The target is the Ner winged helix-turn-helix DNA-binding domain-containing protein.

Target sequence: MNLYVNIKMDRNQIKKALSEKGYDFSMLAEVMERSPSLVSKVAARQAKSRLIANAIAKVLGRDIREIFPDVVEYHHPKATNNSEREQRKDQLAKLLKAK

Starting antibody Fv, with heavy (HC) and light (LC) chains each numbered sequentially: VH: QVQLVQSGAEVKKPGASVKVSCKASGYTSNILGFNWMRQAPGQGLEWMGWILVLVGYAKYADKFQGRVTFTLDTSISTAYMELSRLRSDDTAVYYCARRVLIGLFALPYWGQGTLVTVSS VL: DVVMTQSPLSLPVTLGQPASISCRSSQSLLDSNGNTRLHWYLQKPGQSPQLLIYKASNRFSGVPDRFSGSGSGTDFTLKISRVEAEDVGVYYCMQNVQSPYTFGQGTKLEIK

Predicted starting complex, target first:
């Protein structure tokens, strides 16, 4: 086994890391207009939200893969606007036509 | 204290896009985000959405979803609102306002407004 | 969407007299923490809106004490104890208990 496999942060470790920066789950929830229970559940892996997971990572100043190595849905970006999506579609169309 | 200075007036044709800037100066380190509103001539105020500075997460009013994009350039403390596929009824003064926790996100500090005129 | 209804829409007032503006919401503006998310703004002619009252009854910094807000649930009132010339403009109520944030239609206050 590779001893350098990612070590996840559990809810209490996330809560403590936020607290060291002067924040808590309730503050994050209020700023994002989300429920505090959802923020806590995402930290505990009892719910999934890329937006909340990204916010936690940003506040902690850490890569989301370091915090949530166990949640593969968070490990690659999704297209977030119509311009990016259209660009990807155009690239795909060009690849399919190439021969 | 904190000043929000918006870009100048714009005249656009139907089908075009417009990008309005909102630069914050002064005590900018505590800005949580920016709200965007608009006001058609002789009409009331309409909220378009907000964006958070730290995470870049945006919330849009359903009416504008798919046509509006909020972005940030944190290096120059500037927020942007881009509205695409413009129509004549998009003619309005567009405002930014700070998103701050004080007063439960009541809108205490507004930019001066940017007139966008959409005409052929 | 929460509908915000103001009355009157036009309010001519004699200088020095009181004025009262009503705002009614289509649903309660009380949030889960017990805060009332109703705010009042004044837009003077040619200016951006400025915050007067937040959370129904709290005056924002620098707002004269002749302005007061009251109400709860769905019915709210902004009062001016003595109208001055500088109070001319359009008054808006706004809710941010849920998205989208919505404004009343505005009440135009004029000195008659």
């Amino acid at each position: 086994m590779n001893l350098y496999v990612n070590i996840k942060m559990d809810r209490n470790q996330i809560k403590k890391a936020l607290s060291e920066k002067g924040y808590d789950f309730s503050m994050l929830a209020e700023v994002m207009e989300r429920s505090p229970s959802l923020v806590s559940k995402v930290a505990a892996r009892q719910a999934k939200s890329r937006l909340i997971a990204n916010a936690i990572a940003k506040v902690l100043g850490r890569d989301i893969r370091e915090i949530f190595p166990d949640v593969v849905e968070y490990h690659h970006p999704k297209a977030t606007n119509n311009s990016e999506r259209e660009q990807r579609k155009d690239q795909l169309a060009k690849l399919l036509k190439a021969k | 204290q904190v000043q929000l200075v918006q870009s100048g007036a714009e005249v656009k044709k139907p089908g075009a896009s417009v990008k309005v800037s909102c630069k914050a100066s002064g005590y900018t380190s505590n800005i949580l985000g920016f709200n965007w509103m608009r006001q058609a001539p002789g009409q009331g105020l309409e909220w378009m959405g907000w964006i958070l500075v730290l995470v870049g997460y945006a919330k849009y009013a359903d009416k504008f979803q798919g046509r509006v994009t909020f972005t940030l350039d944190t290096s120059i403390s500037t927020a942007y609102m881009e509205l695409s596929r413009l129509r004549s009824d998009d003619t309005a003064v567009y405002y930014c306002a700070r998103r701050v926790l004080i007063g439960l996100f009541a809108l205490p500090y507004w930019g001066q407004g940017t007139l966008v005129t959409v005409s052929s | 969407d929460v509908v915000m209804t103001q009355s009157p829409l036009s309010l001519p007032v004699t200088l020095g007299q009181p004025a009262s503006i009503s705002c009614r919401s289509s649903q309660s503006l009380l949030d889960s923490n017990g805060n009332t998310r109703l705010h009042w703004y004044l837009q003077k002619p040619g200016q951006s809106p400025q915050l007067l009252i937040y959370k129904a009854s709290n005056r924002f910094s620098g707002v004269p004490d002749r302005f007061s807000g009251s109400g709860s649930g769905t019915d709210f009132t902004l009062k001016i104890s003595r109208v001055e010339a500088e109070d001319v403009g359009v008054y808006y109520c706004m809710q941010n208990v849920q998205s989208p944030y919505t404004f009343g239609q505005g009440t135009k206050l004029e000195i008659k």

All structures here are computed models, and the binding outcomes drawn from them are predictions, not measurements.

## Design 1

Does the HC Ile102→Tyr / LC Asn33→Gln variant hold the target more tightly than its parent, the starting antibody?

Prediction: Seemingly not; its grip loosens. These replacements enlarge side chains in CDR-H3 and CDR-L1, but neither antibody is placed reliably enough for contacts to explain the loss.

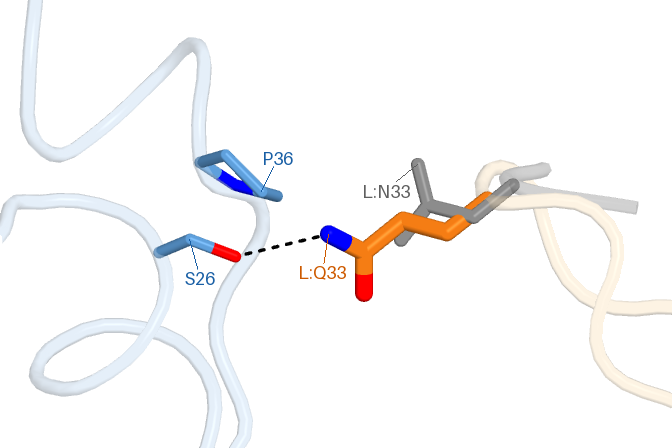
LC Asn33→Gln near target Ser26 and Pro36, parent overlaid on the new pose, with the old side chain gray, the new orange and target residues blue. Only one of the repeated predictions is pictured each time, with dashes for its possible hydrogen bonds; the text counts only contacts that most of the models share.

## Design 2

Does HC Val55→Ala / Tyr57→Trp retain, exceed or fall short of the parent's binding?

Prediction: It falls short. One CDR-H2 side chain shrinks and another grows. With the docking uncertain, neither can be singled out.

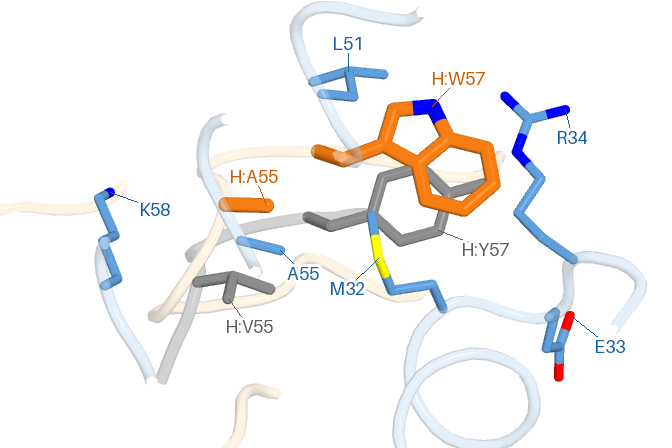
HC Val55→Ala / Tyr57→Trp near target Met32, Glu33, Arg34, Leu51, Ala55 and Lys58.

## Design 3

Is HC Tyr57→His an upgrade?

Prediction: No, more of a sidegrade. A smaller, more polar ring in CDR-H2 leaves the antibody's placement unresolved.

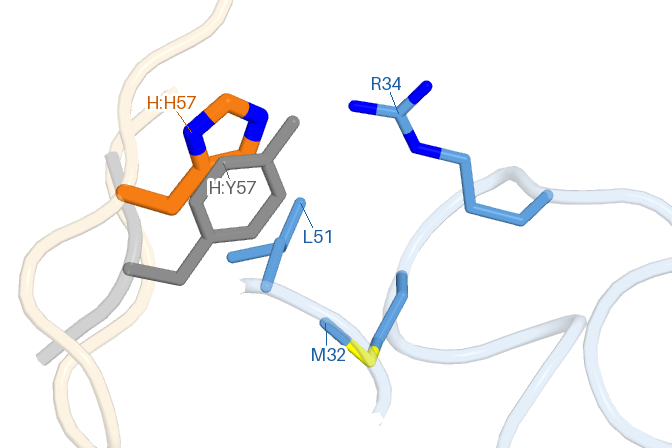
HC Tyr57→His near target Met32, Arg34 and Leu51.

## Design 4

Does HC Leu101→Lys impair binding?

Prediction: No; binding is left about as it was. CDR-H3 gains a positive charge, but the model is too uncertain to assign it a partner.

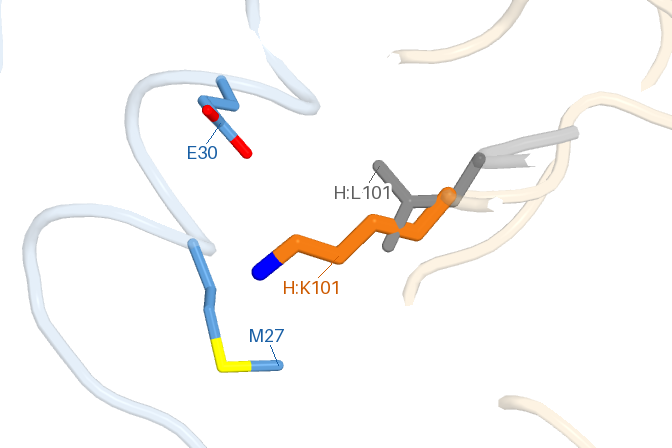
HC Leu101→Lys near target Met27 and Glu30.

## Design 5

Does LC Asn33→Gln alone tighten the antibody's hold?

Prediction: Seemingly not; its grip stays similar. The longer amide yields no dependable pose. By comparison, HC Tyr102 looks like the liability in Design 1, at least in that background.

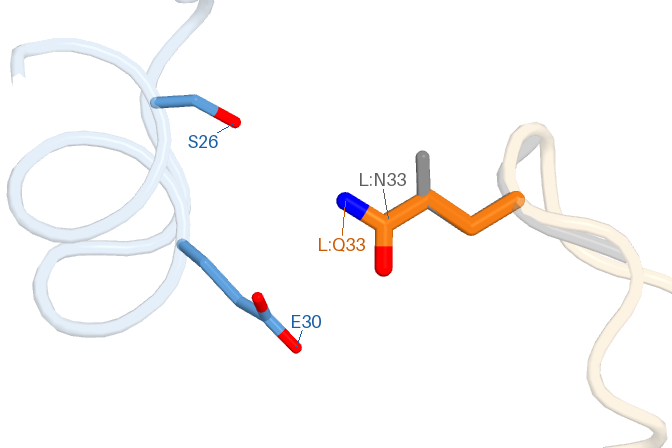
LC Asn33→Gln near target Ser26 and Glu30, parent overlaid on the new pose.

## Design 6

Does HC Arg99→Glu / Leu101→Thr match, exceed or fall short of the parent's binding?

Prediction: It falls short. CDR-H3 undergoes a charge reversal and trades a hydrophobic side chain for a small polar one. There are no trustworthy contacts to show which matters.

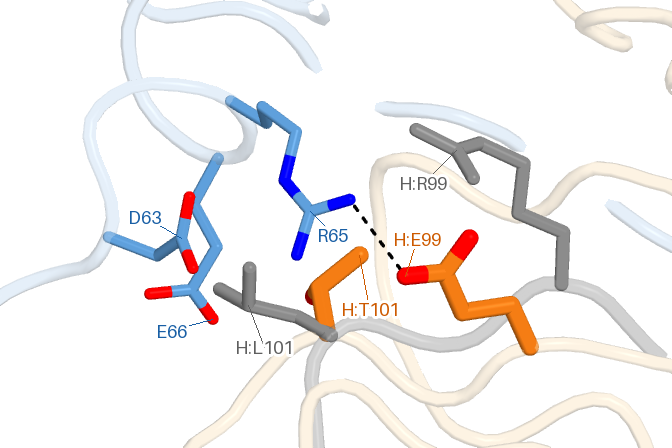
HC Arg99→Glu / Leu101→Thr near target Asp63, Arg65 and Glu66, parent overlaid on the new pose.

## Design 7

Is HC Leu101→Gln / LC Asn33→Gln an upgrade?

Prediction: Yes, a large one, and it becomes the parent. A well-defined pose now emerges, with LC Gln33 resting against target Pro36 and HC Gln101 only grazing target Glu30.

The LC replacement alone changes little, so HC Gln101 appears necessary for the gain, whether by itself or in partnership. These sparse contacts do not explain the size of the effect.

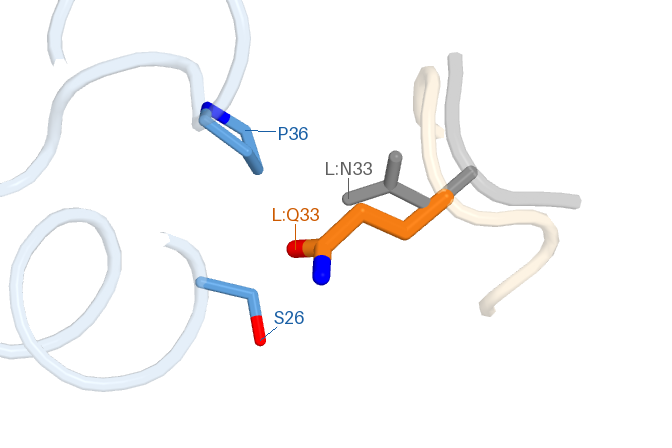
LC Asn33→Gln near target Ser26 and Pro36, previous parent overlaid on the new pose.

## Design 8

Does HC Ile102→Tyr impair this parent's binding?

Prediction: No, it improves binding and is carried forward. In CDR-H3, isoleucine lies against target Tyr23, Met27, Glu30 and Val31; tyrosine keeps the last three, all on a helix. The pose shifts, bringing HC Leu32 against target Glu30 and breaking a salt bridge between LC Arg37 and target Glu33.

The broad ring may suit this helical surface, but context matters: the unfavorable Design 1 differs only in having leucine at HC 101.

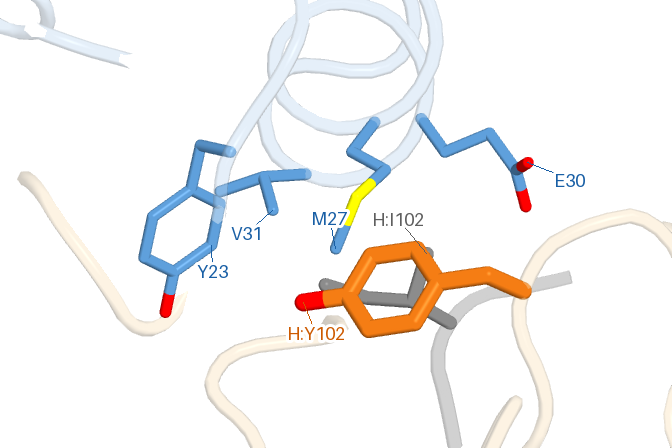
HC Ile102→Tyr near target Tyr23, Met27, Glu30 and Val31.

## Design 9

Does the HC Leu54→Phe / Tyr102→Ile variant hold on more tightly?

Prediction: Seemingly not; its grip loosens sharply. HC Leu54, in CDR-H2, nestles among target Val31, Met32, Ala55, Lys58 and Val59. Phenylalanine keeps those neighbors but loses the backbone hydrogen bond to Lys58, while HC Ile102 regains target Tyr23.

The antibody shifts. HC Trp50 and LC Tyr101 gain contacts with target Glu33, but HC Leu32, Leu52 and Val55 lose their packing against target Glu30, Glu33 and Met32, respectively. Undoing Design 8 probably explains part of the loss, and the bulkier Phe54 may add to it.

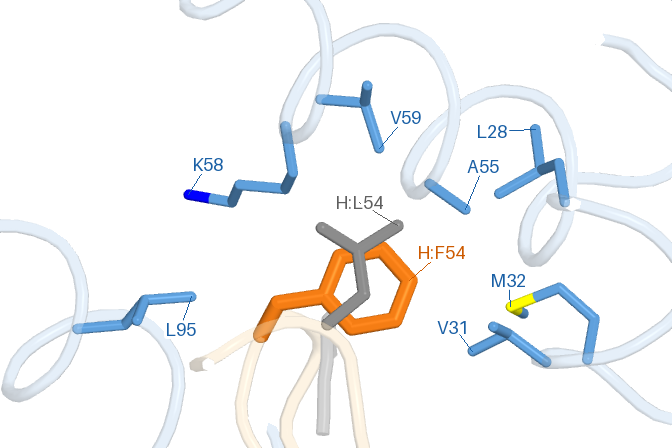
HC Leu54→Phe near target Leu28, Val31, Met32, Ala55, Lys58 and Val59.

## Design 10

Does HC Leu54→Phe / LC Gln33→Met retain, exceed or fall short of the parent's binding?

Prediction: It falls far short. The parent seats HC Leu54 between target helices and LC Gln33 against target Pro36, whereas this variant no longer docks convincingly. A second large loss involving Phe54 suggests that the ring fits poorly, although the methionine may contribute.

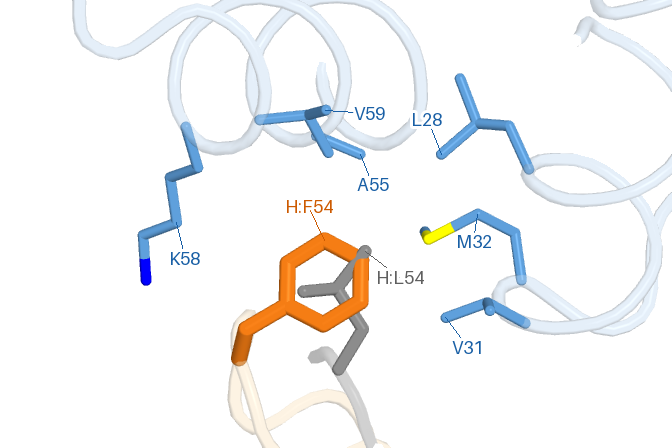
HC Leu54→Phe amid target Leu28, Val31, Met32, Ala55, Lys58 and Val59.

## Design 11

Is HC Asn35→Thr / Tyr102→Leu an upgrade?

Prediction: No, a downgrade. In CDR-H1, threonine gives up asparagine's faint contact with target Glu33. HC Leu102 keeps target Met27 and Glu30 but misses Val31.

Elsewhere, HC Leu32 loses target Glu30, HC Leu54 loses target Val59, and HC Val55 exchanges target Leu51 for Asn54. Thinner packing is a plausible cause, though the two replacements cannot be separated.

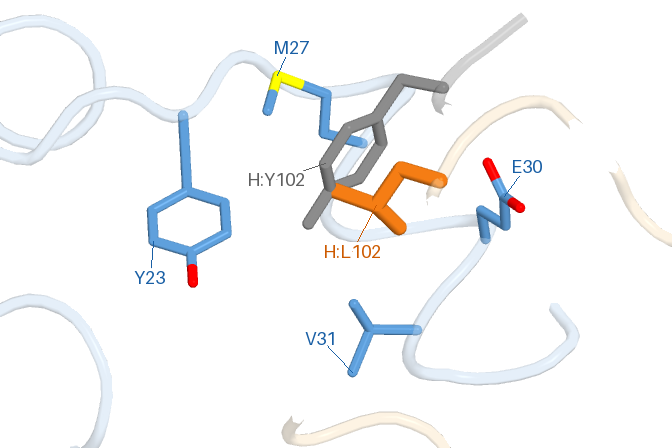
HC Tyr102→Leu near target Tyr23, Met27, Glu30 and Val31.

## Design 12

Does HC Tyr102→Leu / LC Asp31→Ser impair binding?

Prediction: Yes, severely. HC Leu102 again misses target Val31. HC Leu32 comes away from target Glu30 and Val31, and HC Leu52 from target Glu33, although LC Gln33 gains a hydrogen bond to target Ser26.

Neither aspartate nor serine at LC 31 touches the target consistently, so any effect there is probably indirect, perhaps through the shape of CDR-L1.

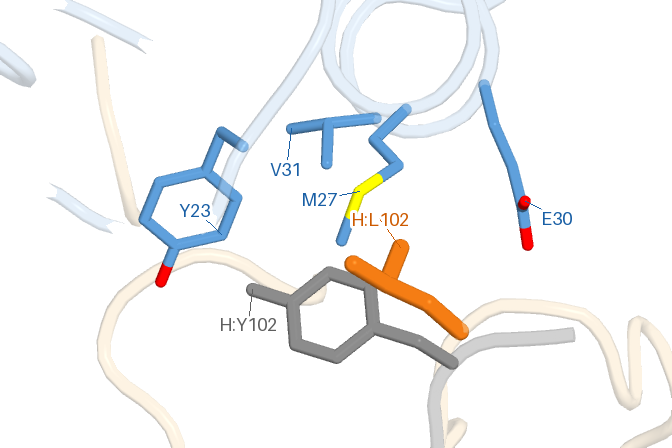
HC Tyr102→Leu near target Tyr23, Met27, Glu30 and Val31, parent overlaid on the new pose.

## Design 13

Does the HC Leu32→Phe variant hold the target more tightly?

Prediction: Seemingly not; its grip stays similar, and the parent stands. Both side chains reach from CDR-H1 to target Glu30 and Val31, and HC Val55 picks up target Asn54. Leucine apparently supplies enough hydrophobic surface already.

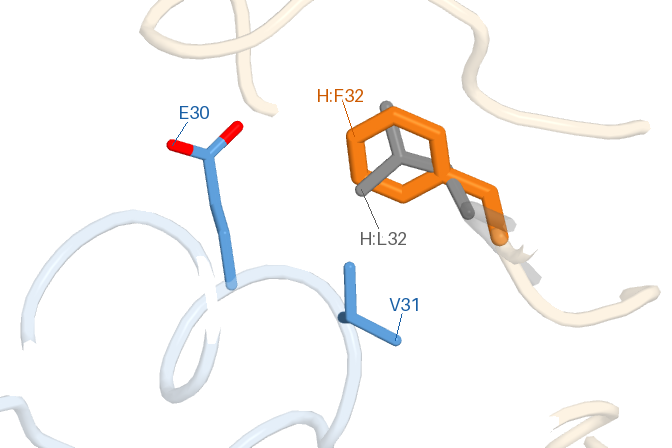
HC Leu32→Phe near target Glu30 and Val31.

## Design 14

Does HC Gly33→Ser match, exceed or fall short of the parent's binding?

Prediction: It exceeds it and becomes the parent. Glycine at this CDR-H1 position makes no lasting contact, whereas serine sits against target Glu33 and hydrogen-bonds to it. A small hydroxyl group is a natural partner for a carboxylate, which likely explains the gain.

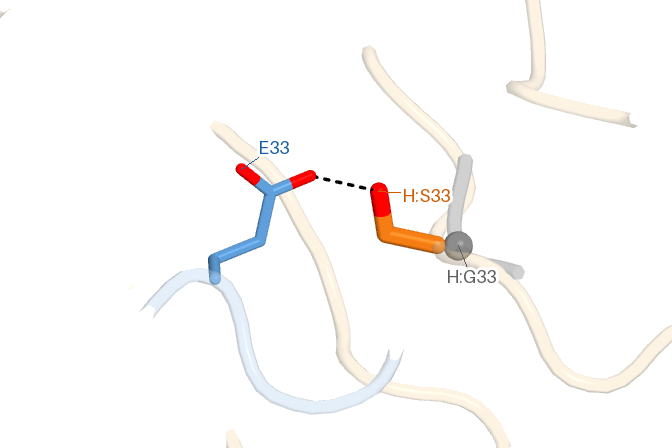
HC Gly33→Ser beside target Glu33.

## Design 15

Is HC Leu32→Gly / Leu104→Ile an upgrade?

Prediction: No, a steep downgrade. HC Leu32 covers target Glu30 and Val31, but glycine merely brushes Val31. The pose moves, and HC Ser33 loses both its hydrogen bond and its packing with target Glu33.

At HC 104, in CDR-H3, either side chain only skims target Glu30. Removing the Leu32 side chain is thus the likelier cause, though it is not tested alone.

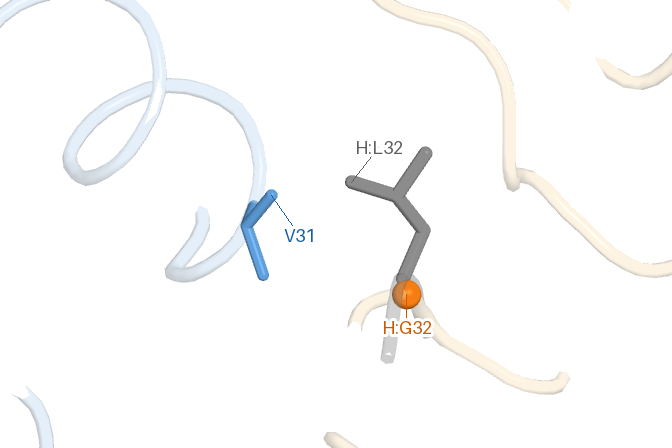
HC Leu32→Gly near target Val31, parent overlaid on the new pose.

## What the predictions favor

Design 14 is the best overall, with predicted binding far better than the start. It carries HC Gly33→Ser / Leu101→Gln / Ile102→Tyr and LC Asn33→Gln.

Its sequence: VH: QVQLVQSGAEVKKPGASVKVSCKASGYTSNILSFNWMRQAPGQGLEWMGWILVLVGYAKYADKFQGRVTFTLDTSISTAYMELSRLRSDDTAVYYCARRVQYGLFALPYWGQGTLVTVSS VL: DVVMTQSPLSLPVTLGQPASISCRSSQSLLDSQGNTRLHWYLQKPGQSPQLLIYKASNRFSGVPDRFSGSGSGTDFTLKISRVEAEDVGVYYCMQNVQSPYTFGQGTKLEIK

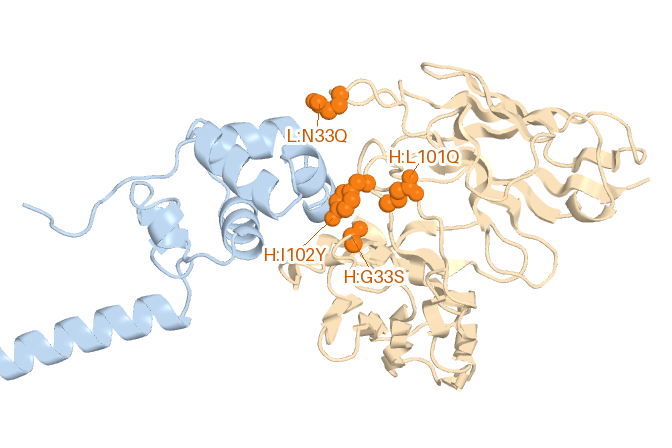
The final complex, target pale blue and antibody pale orange, with side chains that differ from the start as orange spheres.

The predictions favor hydrophobic cover for the target's helices. HC Ile31, Leu32 and Tyr102 gather around target Val31, while HC Leu52, Leu54, Val55 and Tyr57 spread over target Met32, Leu51, Ala55 and Val59. Leucine or phenylalanine serves at HC 32. Leucine is preferred at HC 54, where it keeps the backbone hydrogen bond to target Lys58. Tyrosine is preferred at HC 102 once glutamines occupy HC 101 and LC 33, the latter against target Pro36.

They also favor polar partners for target Glu30 and Glu33. HC Arg99 forms salt bridges with both, the HC Gly103 backbone hydrogen-bonds to Glu30, and the hydroxyl-bearing HC Ser33 and LC Tyr101 hydrogen-bond to Glu33.

The choices to avoid are inferred from paired replacements, so each is less certain: glycine at HC 32, phenylalanine at HC 54, a negative charge at HC 99 and leucine at HC 102.